The target is a CHRD domain-containing protein from Pseudomonadota, possibly one domain of a longer sequence: MNTAMLQRVTKGCAALALGLASMSASADVFTYTATLSGAIEEPPNASPGTGTVRVDFDTDNHLLTINTTFSGLLGPTTAAHIHCCTAVPETGTAGVATELPTFTGFPIGVTSGTYSHTFDTTLAATWNPSFVTSFGGGTIAGAEAAFLAGLDAGTAYLNLHTEFAPGGEIRGFLQPVPEPATFALLALGAPVVLLAARRRRGKQ
The binder is a nanobody, and its starting design reads: QVQLQESGGGLVQPGGSLRLSCAASGTSDSVYAEGWYRQAPGKERELVASITEGDSTIYAESVEGRFTISRDNVKNTLYLQMNSLKPEDTAMYYCRDFYSESWGQGTQVTVSS

Folding the sequences together gives this model.
């Protein structure tokens, strides 16, 4: 929050203004979500399988957390990855960005399940070496930056491979969600405006 | 960069045979041509056959017993032997790389009576 915004609030909010200045620390975690379906696979398929995925990327601490729930698959799982980065948002295909041969600990041989795991993005093992080279400029830091850019651009997707569809049974392109701090700032602004409006009405 | 080159398509009479090849090239450990897919005019692309890294094979029900997928891991070349061809096998045939999810340009197979 900048000094001009703090000065728009009356002098009676000096303590709040100091607190808001402290809240201007760098963003900690970027969150992305997707719904998984066969309809957006390439090729599209009629699998009744569905899933949800949440990705939290803490770029300050180099932690990538993946939470996935899926059910109704026609075939047992064989692998799961995040792919990045397609040439066009929300379409096409890209190579695996993440760990080969599959996410560590991802449930294999099942038609439904849940997965929760946190990767250390400073480790070479977190990334496909080809992603580091092709998108990361040959460095892990470059891979982290490219992956974040792909998530922000909607060019990264989670793909779930099965015996029914070895190329992918269900997938979803990850979409950014608003940061909680943005909602907090909007919530603070609304009460101030309402209070000012009430004072004007009350003095008539 | 993964490049896939399909070959071996052509015109054949019903009951005939064709052998498709897919030569895959690219950077080192991310190249694995895993499957053959086909697309007939006005239809969605569909899986024909796949071979996993564990050497398990998967076939579409419509081709089981007639088609055989195989892979030369040294040359990174994927093959599809197609026997007892039927008019409904007419399509553009594509190979796909597992890790890059790249497609080739395709090779046309036409089975006409």
């Amino acid at each position: 929050m900048n000094t001009a915004m703090l000065q728009r609030v009356t002098k009676g909010c000096a303590a709040l203004a100091l607190g808001l200045a402290s809240m201007s620390a760098s963003a900690d975690v970027f969150t992305y979500t997707a719904t998984l379906s066969g309809a957006i696979e390439e090729p599209p398929n009629a699998s009744p399988g569905t899933g949800t995925v949440r990705v939290d990327f803490d770029t300050d601490n180099h932690l990538l957390t993946i939470n996935t729930t899926f059910s109704g698959l026609l075939g047992p799982t064989t692998a799961a990855h995040i792919h990045c980065c397609t040439a066009v948002p929300e379409t096409g295909t890209a190579g695996v960005a993440t760990e080969l041969p599959t996410f560590t600990g991802f449930p294999i041989g099942v038609t439904s399940g849940t997965y929760s795991h946190t990767f250390d993005t400073t480790l070479a093992a977190t990334w496909n070496p080809s992603f580091v080279t092709s998108f990361g400029g040959g460095t892990i830091a470059g891979a982290e930056a490219a992956f974040l850019a792909g998530l922000d651009a909607g060019t990264a997707y989670l793909n779930l491979h099965t015996e029914f569809a070895p190329g992918g049974e269900i997938r979803g392109f990850l979409q950014p969600v608003p940061e909680p701090a943005t909602f907090a700032l909007l919530a603070l602004g609304a009460p101030v405006v309402l209070l000012a409006a009430r004072r004007r009405r009350g003095k008539q | 960069q993964v490049q896939l080159q399909e070959s071996g398509g052509g015109l054949v009479q019903p009951g005939g045979s064709l052998r498709l090849s897919c030569a895959a090239s690219g950077t080192s450990d991310s190249v694995y041509a895993e499957g053959w897919y086909r697309q007939a005019p006005g239809k969605e692309r569909e899986l024909v056959a796949s071979i996993t890294e564990g050497d398990s094979t998967i076939y579409a029900e419509s081709v089981e017993g007639r088609f055989t997928i195989s892979r030369d891991n040294v040359k990174n070349t994927l093959y599809l032997q197609m026997n007892s061809l039927k008019p409904e096998d007419t399509a553009m045939y594509y190979c796909r790389d597992f890790y890059s999810e790249s497609w080739g340009q395709g090779t046309q197979v036409t089975v006409s009576s």

Residues are numbered sequentially along each chain. Nothing here is measured in a lab: a structure prediction model supplies the poses, and its rating of the interface decides each outcome.

In the starting pose, the binder's CDR3 does most of the work. Arg96 hydrogen-bonds to the backbone of target Glu42 and Gly167, Phe98 lies against target His81 and His161, Tyr99 sits on target Val96 and Leu100, and Glu101 hydrogen-bonds to target His83, Tyr157 and Asn159. CDR1 adds a hydrogen bond from Ser30 to target Ser130, while Ser50 and Ile58 in CDR2 touch target Pro166. A mutant that beats the baseline replaces it; otherwise the baseline stays.

Q: Could you describe how the p.Glu34Thr/p.Arg96Leu mutant fares against the target compared with the baseline?

A: It is predicted to fare far worse, so the baseline stays. Glu34, in CDR1, only grazes target Pro166 and Gly167, whereas Arg96, in CDR3, holds the backbone of target Glu42 and Gly167. With both changed, the model finds no reliable pose. Leucine cannot form arginine's hydrogen bonds, which may matter here, but the pair leaves the two substitutions unseparated.

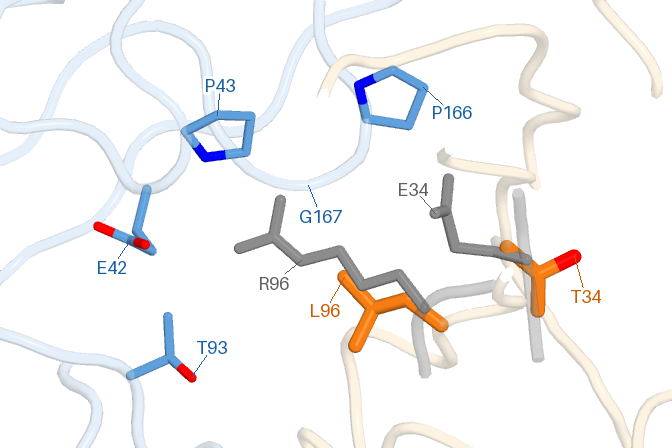
Close-up of p.Arg96Leu and p.Glu34Thr, with the old side chains gray, the new ones orange and target residues, including Glu42 and Gly167, blue. Each close-up shows one of several predicted models, with close polar atoms joined by dashes; the description keeps to bonds found in a majority of the models.

Q: Is the p.Arg96Phe mutant worse at binding than the baseline?

A: Yes, far worse by prediction, and the baseline is kept. This substitution stands alone, so the loss belongs to position 96. Arginine's hydrogen bonds to the backbone of target Glu42 and Gly167 have no replacement in a trustworthy pose. Phenylalanine is bulky but has no polar group to offer, a plausible reason for the drop.

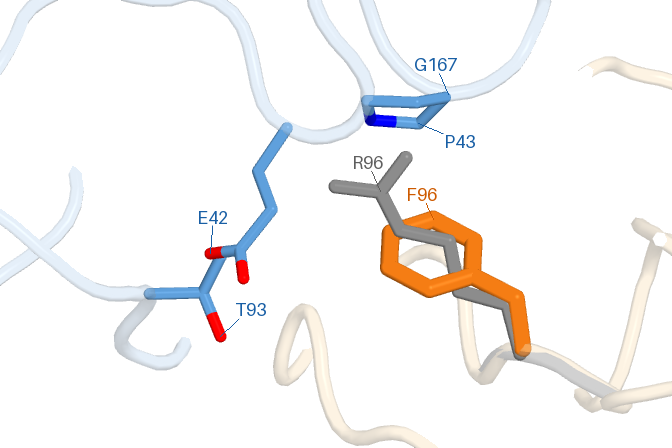
Close-up of p.Arg96Phe laid onto the earlier design's pose, near target Glu42, Pro43, Thr93 and Gly167.

Q: Would p.Ser50Thr disrupt binding to the target?

A: Yes, the model expects weaker binding, and the baseline stays. Position 50, in CDR2, touches target Pro166 with either side chain, but the whole pose shifts. Tyr32 gains target Leu100 and Pro101, and Phe98 gains Pro166 while giving up His81. Ser30 loses its hydrogen bond to Ser130, and framework Tyr37 leaves Pro43. Threonine's extra bulk may be enough to crowd this spot.

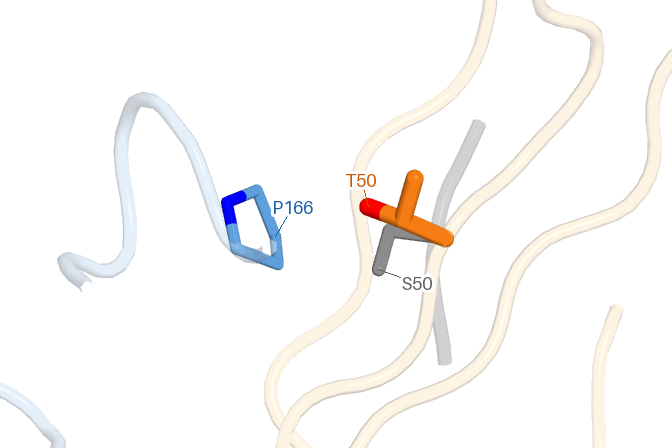
Close-up of p.Ser50Thr beside target Pro166.

Q: What's the likely effect of p.Arg96Trp/p.Phe98Tyr/p.Ser100Arg/p.Ser102Asp?

A: Likely a large loss in binding, on the model's reading, so nothing is carried forward. All four substitutions lie in CDR3. In the baseline, Arg96 hydrogen-bonds to the target, Phe98 lies against His81 and His161, and Ser100 pairs backbone to backbone with Gly95; Ser102 has no steady contact. The mutant has no dependable pose. Tryptophan lacks arginine's positive charge, one possible cause among four changes.

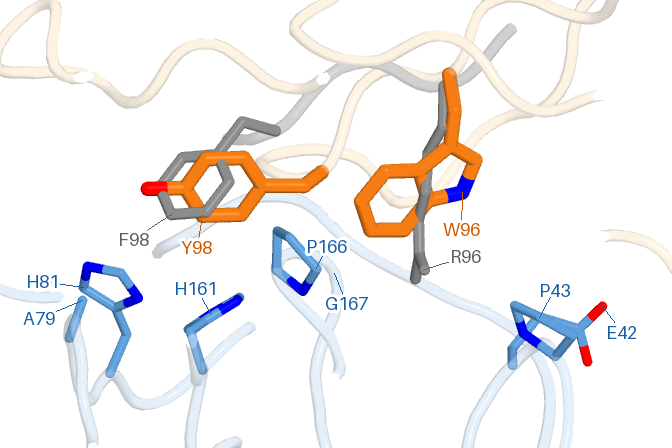
Close-up of p.Phe98Tyr and p.Arg96Trp, with target residues including Glu42, His81, His161 and Gly167.

Q: How does the p.Asp29Gln/p.Phe98Tyr/p.Tyr99Phe/p.Glu101Asp mutant fare against the target compared with the baseline?

A: It is predicted to fare far worse, and the baseline remains. Asp29, in CDR1, merely brushes target Leu100. The other three belong to the CDR3 contact surface, where Glu101 hydrogen-bonds to His83, Tyr157 and Asn159. No believable pose emerges for the mutant. Aspartate keeps glutamate's charge but is shorter, so it may not reach the same partners; the combination cannot confirm that.

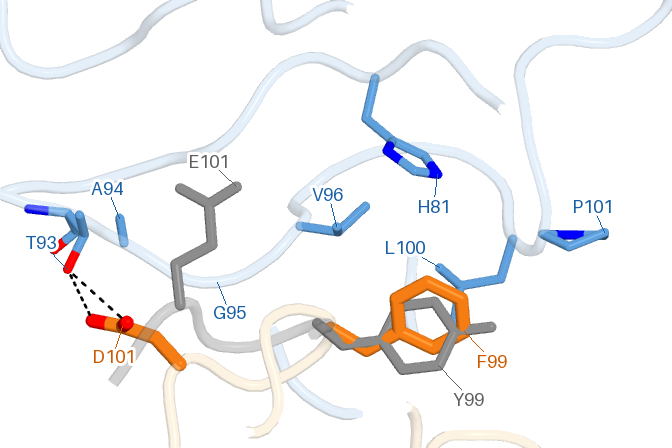
Close-up of p.Glu101Asp and p.Tyr99Phe, with target residues including Thr93, Val96, Leu100 and Pro101.

Q: Is the p.Asp29Leu/p.Ser50Tyr/p.Tyr99Ile/p.Glu101Gln mutant worse at binding than the baseline?

A: Yes, it is modelled as far worse, and the baseline holds. Ser50 is a small residue against target Pro166, Tyr99 rests on Val96 and Leu100, and Glu101 bonds to a polar group of target residues; Asp29 contributes little. The model cannot place the mutant with confidence. Glutamine is close to glutamate in size but has no charge, which may weaken that polar contact. The blame is still shared by four substitutions.

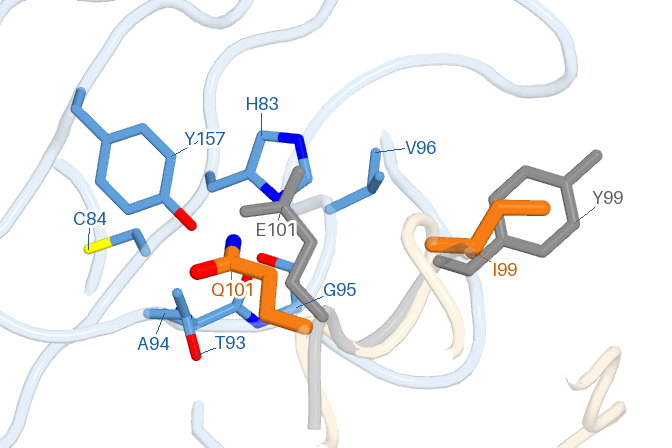
Close-up of p.Glu101Gln and p.Tyr99Ile laid onto the earlier design's pose, with target residues including His83, Thr93, Val96 and Tyr157.

Q: Would p.Ser30Phe/p.Arg96Tyr/p.Phe98Trp/p.Tyr99Phe disrupt binding to the target?

A: Yes, severely, according to the prediction, so the baseline stays. Ser30 starts with a hydrogen bond to target Ser130, and Arg96, Phe98 and Tyr99 are all CDR3 contact residues. Their replacements end up in no convincing pose. Tyrosine at 96 can still hydrogen-bond, but it lacks arginine's charge and flexible reach, a possible part of the problem. Which substitution costs most is unknown.

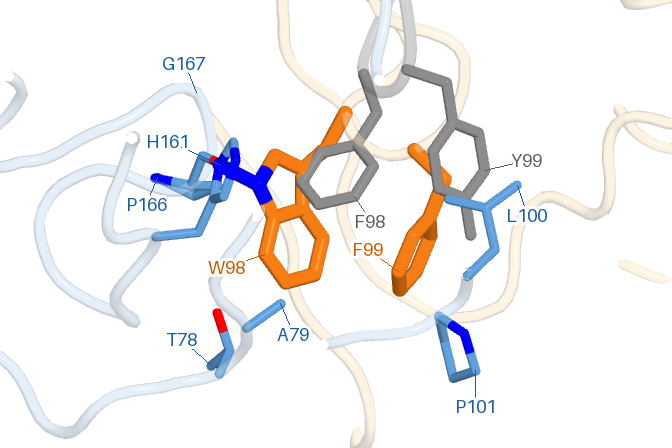
Close-up of p.Tyr99Phe and p.Phe98Trp, with target residues including Ala79, Leu100, His161 and Pro166.

Q: What's the likely effect of p.Asp29Pro/p.Glu53Tyr?

A: Likely a gain in binding, by the model's estimate, and both substitutions enter the new baseline. In CDR1, Asp29 only brushes target Leu100, while Pro29 rests on Pro129. In CDR2, Glu53 has no steady partner, while Tyr53 lies against Pro101, which Tyr99 now touches too. Swapping charged side chains for less polar ones probably suits these prolines, though the two effects are not separated.

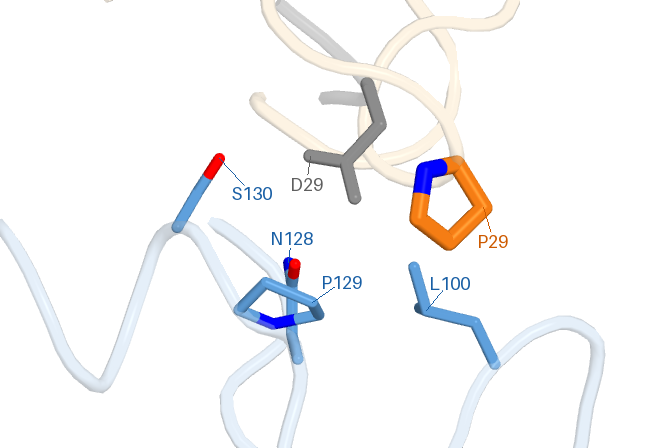
Close-up of p.Asp29Pro, with target Leu100, Asn128, Pro129 and Ser130.

Q: How does the p.Ser100Gln mutant fare against the target compared with the baseline?

A: It is predicted to fare far worse, so Ser100 stays. The CDR3 serine only grazes target Ala94 and Gly95; glutamine gains a hydrogen bond to Ser130. Around it, Ser30 loses its own bond to Ser130, and Phe98 moves from His81 and His161 to Pro166 and Gly167. Tyr99 picks up His81. These exchanges don't account for so large a drop.

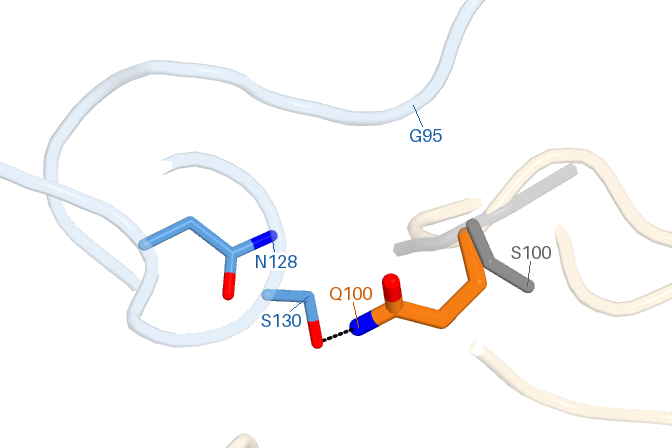
Close-up of p.Ser100Gln, with target Gly95, Asn128 and Ser130.

Q: Is the p.Ser56Lys mutant worse at binding than the baseline?

A: Yes, the model ranks it far worse, and the baseline is unchanged. In CDR2, Ser56 just grazes target Glu163, whereas Lys56 forms a salt bridge with it, a sensible match of opposite charges. Elsewhere, Ser30 loses hydrogen bonds to Asn128 and Ser130, and Phe98 trades His81 for Pro166 and Gly167. The contacts leave the size of the loss unexplained.

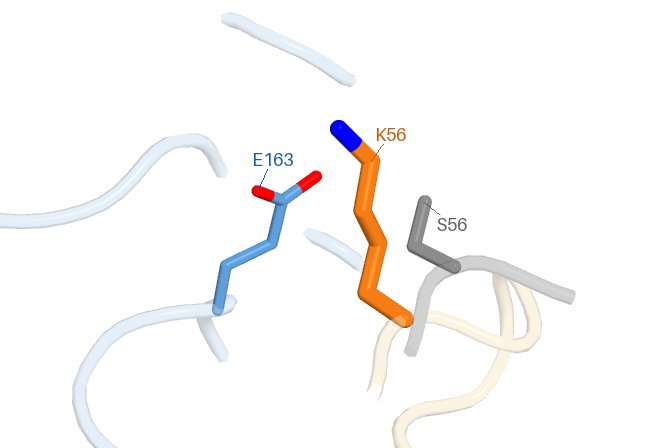
Close-up of p.Ser56Lys beside target Glu163.

Q: Would p.Gly54Leu disrupt binding to the target?

A: No, it is expected to enhance binding, and Leu54 joins the baseline. Gly54, in CDR2, has no steady target contact; leucine reaches Thr78. Neighboring Tyr53 also gains a hydrogen bond to the backbone of Thr78 and touches Thr78 and Ala79. The added nonpolar side chain probably helps by filling space that glycine leaves empty. As a lone substitution, it gets the credit.

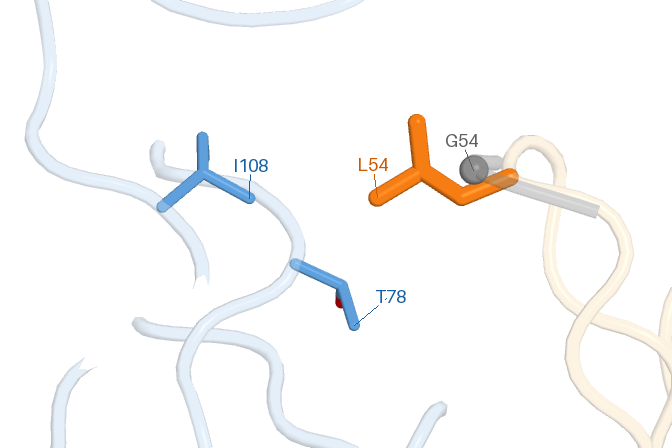
Close-up of p.Gly54Leu, with target Thr78 and Ile108.

Q: What's the likely effect of p.Pro29Val/p.Glu34Met/p.Ser50Asn/p.Glu101Gln?

A: Likely a large loss in binding, as modelled, so the baseline stands. Pro29 sits on target Pro129, Ser50 on Pro166, and Glu101 hydrogen-bonds to His83, Tyr157 and Asn159; Glu34 barely reaches Pro166. The mutant yields no pose worth trusting. Losing the charge at 101 may contribute, but nothing here isolates it.

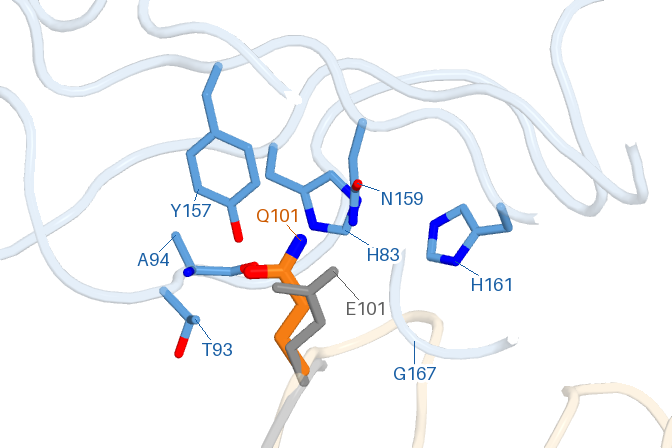
Close-up of p.Glu101Gln laid onto the earlier design's pose, with target residues including His83, Tyr157 and Asn159.

Q: How does the p.Ser30Thr/p.Tyr53Phe/p.Ile58Met/p.Tyr99Phe mutant fare against the target compared with the baseline?

A: It is predicted to fare worse, and none of the four is kept. Thr30 loses serine's hydrogen bond to target Asn128. Phe53 keeps Pro101 but loses the bond to the backbone of Thr78, as expected without a hydroxyl. Met58 holds Glu163 and adds Phe164, and Phe99 keeps its backbone bond to Val96 with wider packing. The pose shifts, Pro29 leaves Pro129, and no single substitution can be blamed.

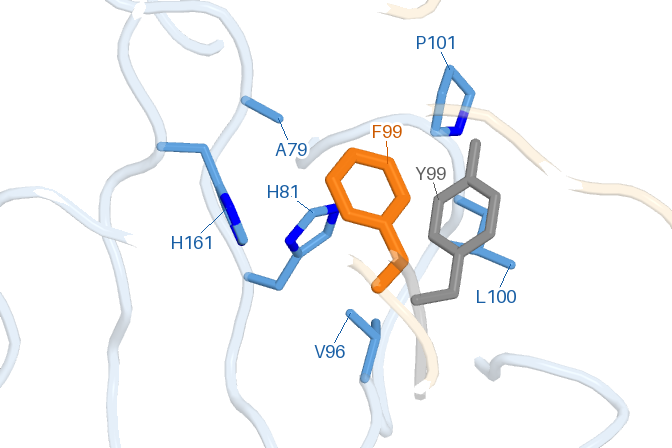
Close-up of p.Tyr99Phe, with target residues including His81, Val96, Leu100 and His161.

Q: Is the p.Ser50Thr/p.Tyr53Phe/p.Arg96Leu/p.Glu101Arg mutant worse at binding than the baseline?

A: Yes, far worse by prediction, leaving the baseline in place. Tyr53 and Arg96 both hydrogen-bond to target backbone, at Thr78 and Glu42, and Glu101 bonds to His83, Tyr157 and Asn159. The mutant has no secure pose. Arginine at 101 reverses the charge, which may undo that polar contact, but three other substitutions accompany it.

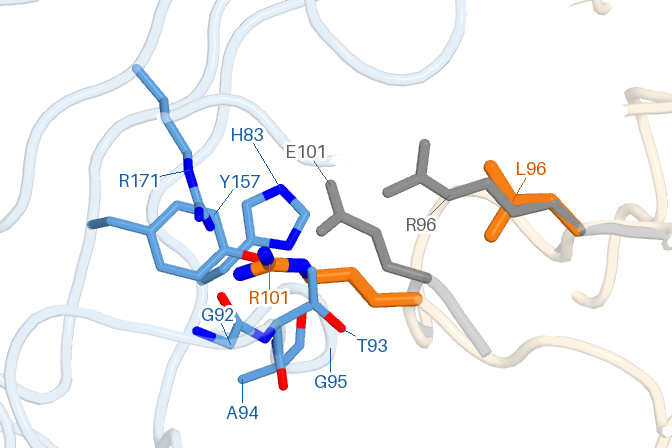
Close-up of p.Glu101Arg and p.Arg96Leu laid onto the earlier design's pose, with target residues including His83, Thr93, Tyr157 and Arg171.

Q: Would p.Val31Leu/p.Tyr53Trp/p.Ser56Lys/p.Ser100Gln disrupt binding to the target?

A: No, binding is predicted to improve, and all four substitutions enter the baseline. Trp53 keeps the hydrogen bond to the backbone of target Thr78 and lies on Pro101 and Thr102. Lys56 forms a salt bridge with Glu163, Gln100 hydrogen-bonds to Asn128, and Leu31 has no steady contact. The pose shifts: the backbones of Gln1 and Thr27 now bond to Ser134 and Ser130, while Pro29 and Leu54 lose their contacts. Lys56 and Gln100 each lose alone on an earlier baseline, so their value probably depends on context.

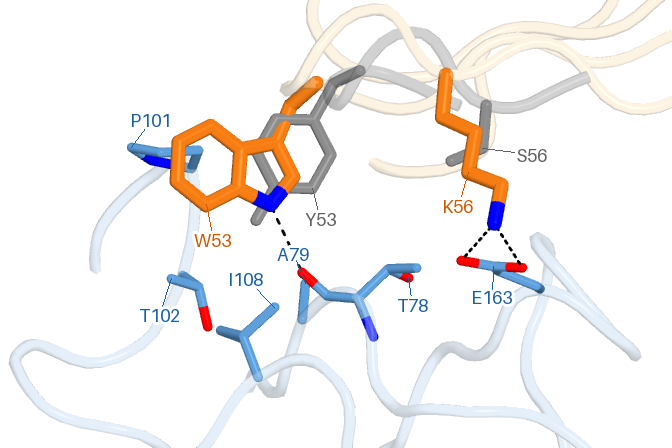
Close-up of p.Tyr53Trp and p.Ser56Lys, with target residues including Thr78, Pro101, Thr102 and Glu163.

Q: What's the likely effect of p.Ser28Ala/p.Phe98Thr/p.Gln100Glu/p.Glu101His?

A: Likely a loss in binding, the model suggests, so the baseline stays. Ala28 gives up serine's contact with target Pro129, and Thr98 keeps Pro166 but not Gly167, as its smaller, non-aromatic side chain might lead one to expect. Glu100 still bonds to Asn128, and His101 even gains a hydrogen bond to Tyr157. The backbone bonds from Gln1 and Thr27 disappear. The separate costs cannot be told apart.

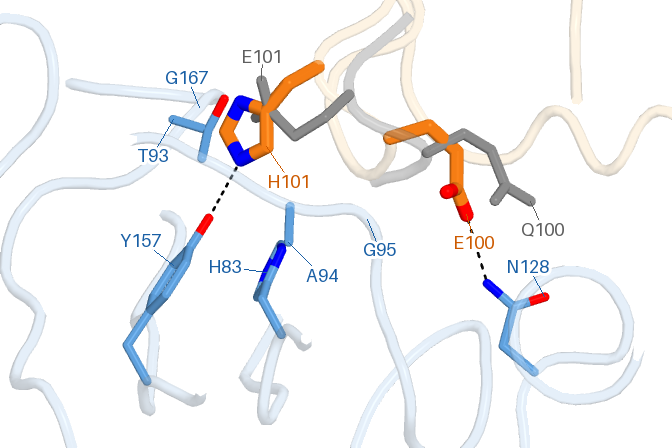
Close-up of p.Glu101His and p.Gln100Glu, with target residues including Thr93, Asn128, Tyr157 and Gly167.

Q: How does the p.Ser50Arg mutant fare against the target compared with the baseline?

A: It is predicted to fare far worse, and Ser50 is retained. Serine only grazes target Pro166 in this pose, yet replacing it with arginine leaves the model without a credible complex. The substitution is alone, so the effect is its own. A long, charged side chain is probably too large for this position.

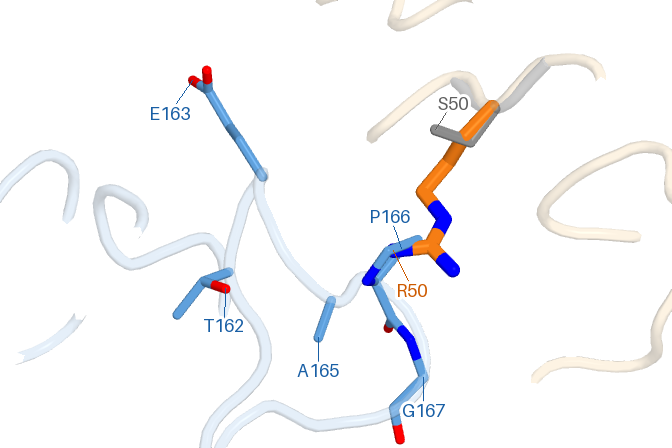
Close-up of p.Ser50Arg laid onto the earlier design's pose, with target residues including Glu163, Pro166 and Gly167.

Q: Is the p.Ser30Gly/p.Trp53Phe/p.Ile58Lys/p.Tyr99Phe mutant worse at binding than the baseline?

A: Yes, it is predicted to be worse, so the baseline stays. Position 30 has no steady contact either way, and Phe99 keeps tyrosine's contacts. Phe53 still touches target Pro101 but loses Thr102 and the bond to the backbone of Thr78. Lys58 trades its contact with Glu163 for a bond to the backbone of Phe164, while Lys56 loses its salt bridge. A second lysine nearby may disturb that charge pairing, though the four substitutions remain entangled.

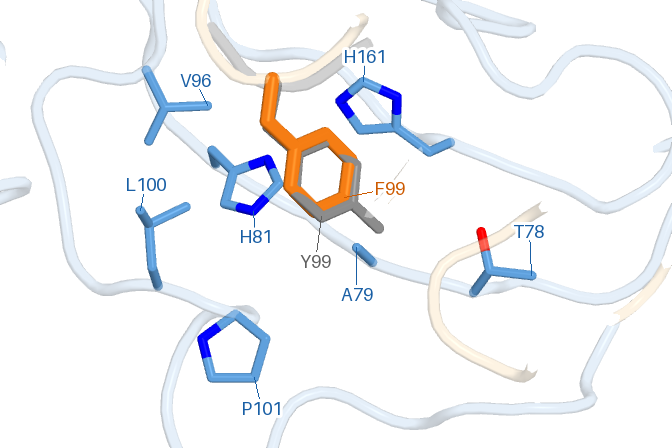
Close-up of p.Tyr99Phe, with target residues including Ala79, His81, Val96 and Leu100.

The overall best is therefore the p.Val31Leu/p.Tyr53Trp/p.Ser56Lys/p.Ser100Gln mutant, which also carries Pro29 and Leu54 from earlier gains. It is predicted to be far better than the starting design: QVQLQESGGGLVQPGGSLRLSCAASGTSPSLYAEGWYRQAPGKERELVASITWLDKTIYAESVEGRFTISRDNVKNTLYLQMNSLKPEDTAMYYCRDFYQESWGQGTQVTVSS

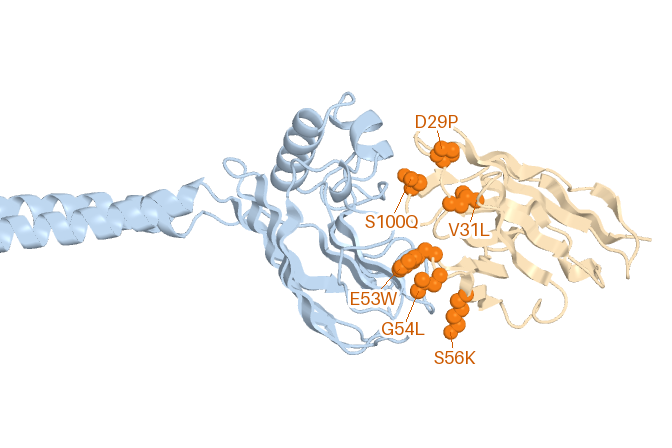
The whole final complex, with the target pale blue, the binder pale orange and the side chains that differ from the start shown as orange spheres.

What does this target want from a binder? The predictions favor an aromatic residue at 53 that can also hydrogen-bond: tyrosine and tryptophan both reach the backbone of target Thr78 and lie on Pro101, whereas phenylalanine loses the bond and appears only in losing combinations. Leucine at 54 helps when introduced, though its direct contact is gone in the final pose. Position 50 should stay small, since threonine and arginine each lose alone.

In CDR3, an aromatic residue at 99 suits the patch around target Val96 and Leu100, with tyrosine the safe choice and phenylalanine unproven. Phe98 is best kept, as it covers Pro166 and Gly167 in the final pose. Glu101 is also worth keeping, though its replacements were tested only in combinations. Every replacement of Arg96 loses heavily, including phenylalanine alone, but all were tried before the last shift in pose, after which Arg96 has no listed contact.

Lysine at 56 can pair with target Glu163, and glutamine at 100 can bond to Asn128, yet both are favored only in the final combination. The main things to avoid are bulk at 50, losing the hydrogen-bonding group at 53, and assuming that a new contact guarantees a better design.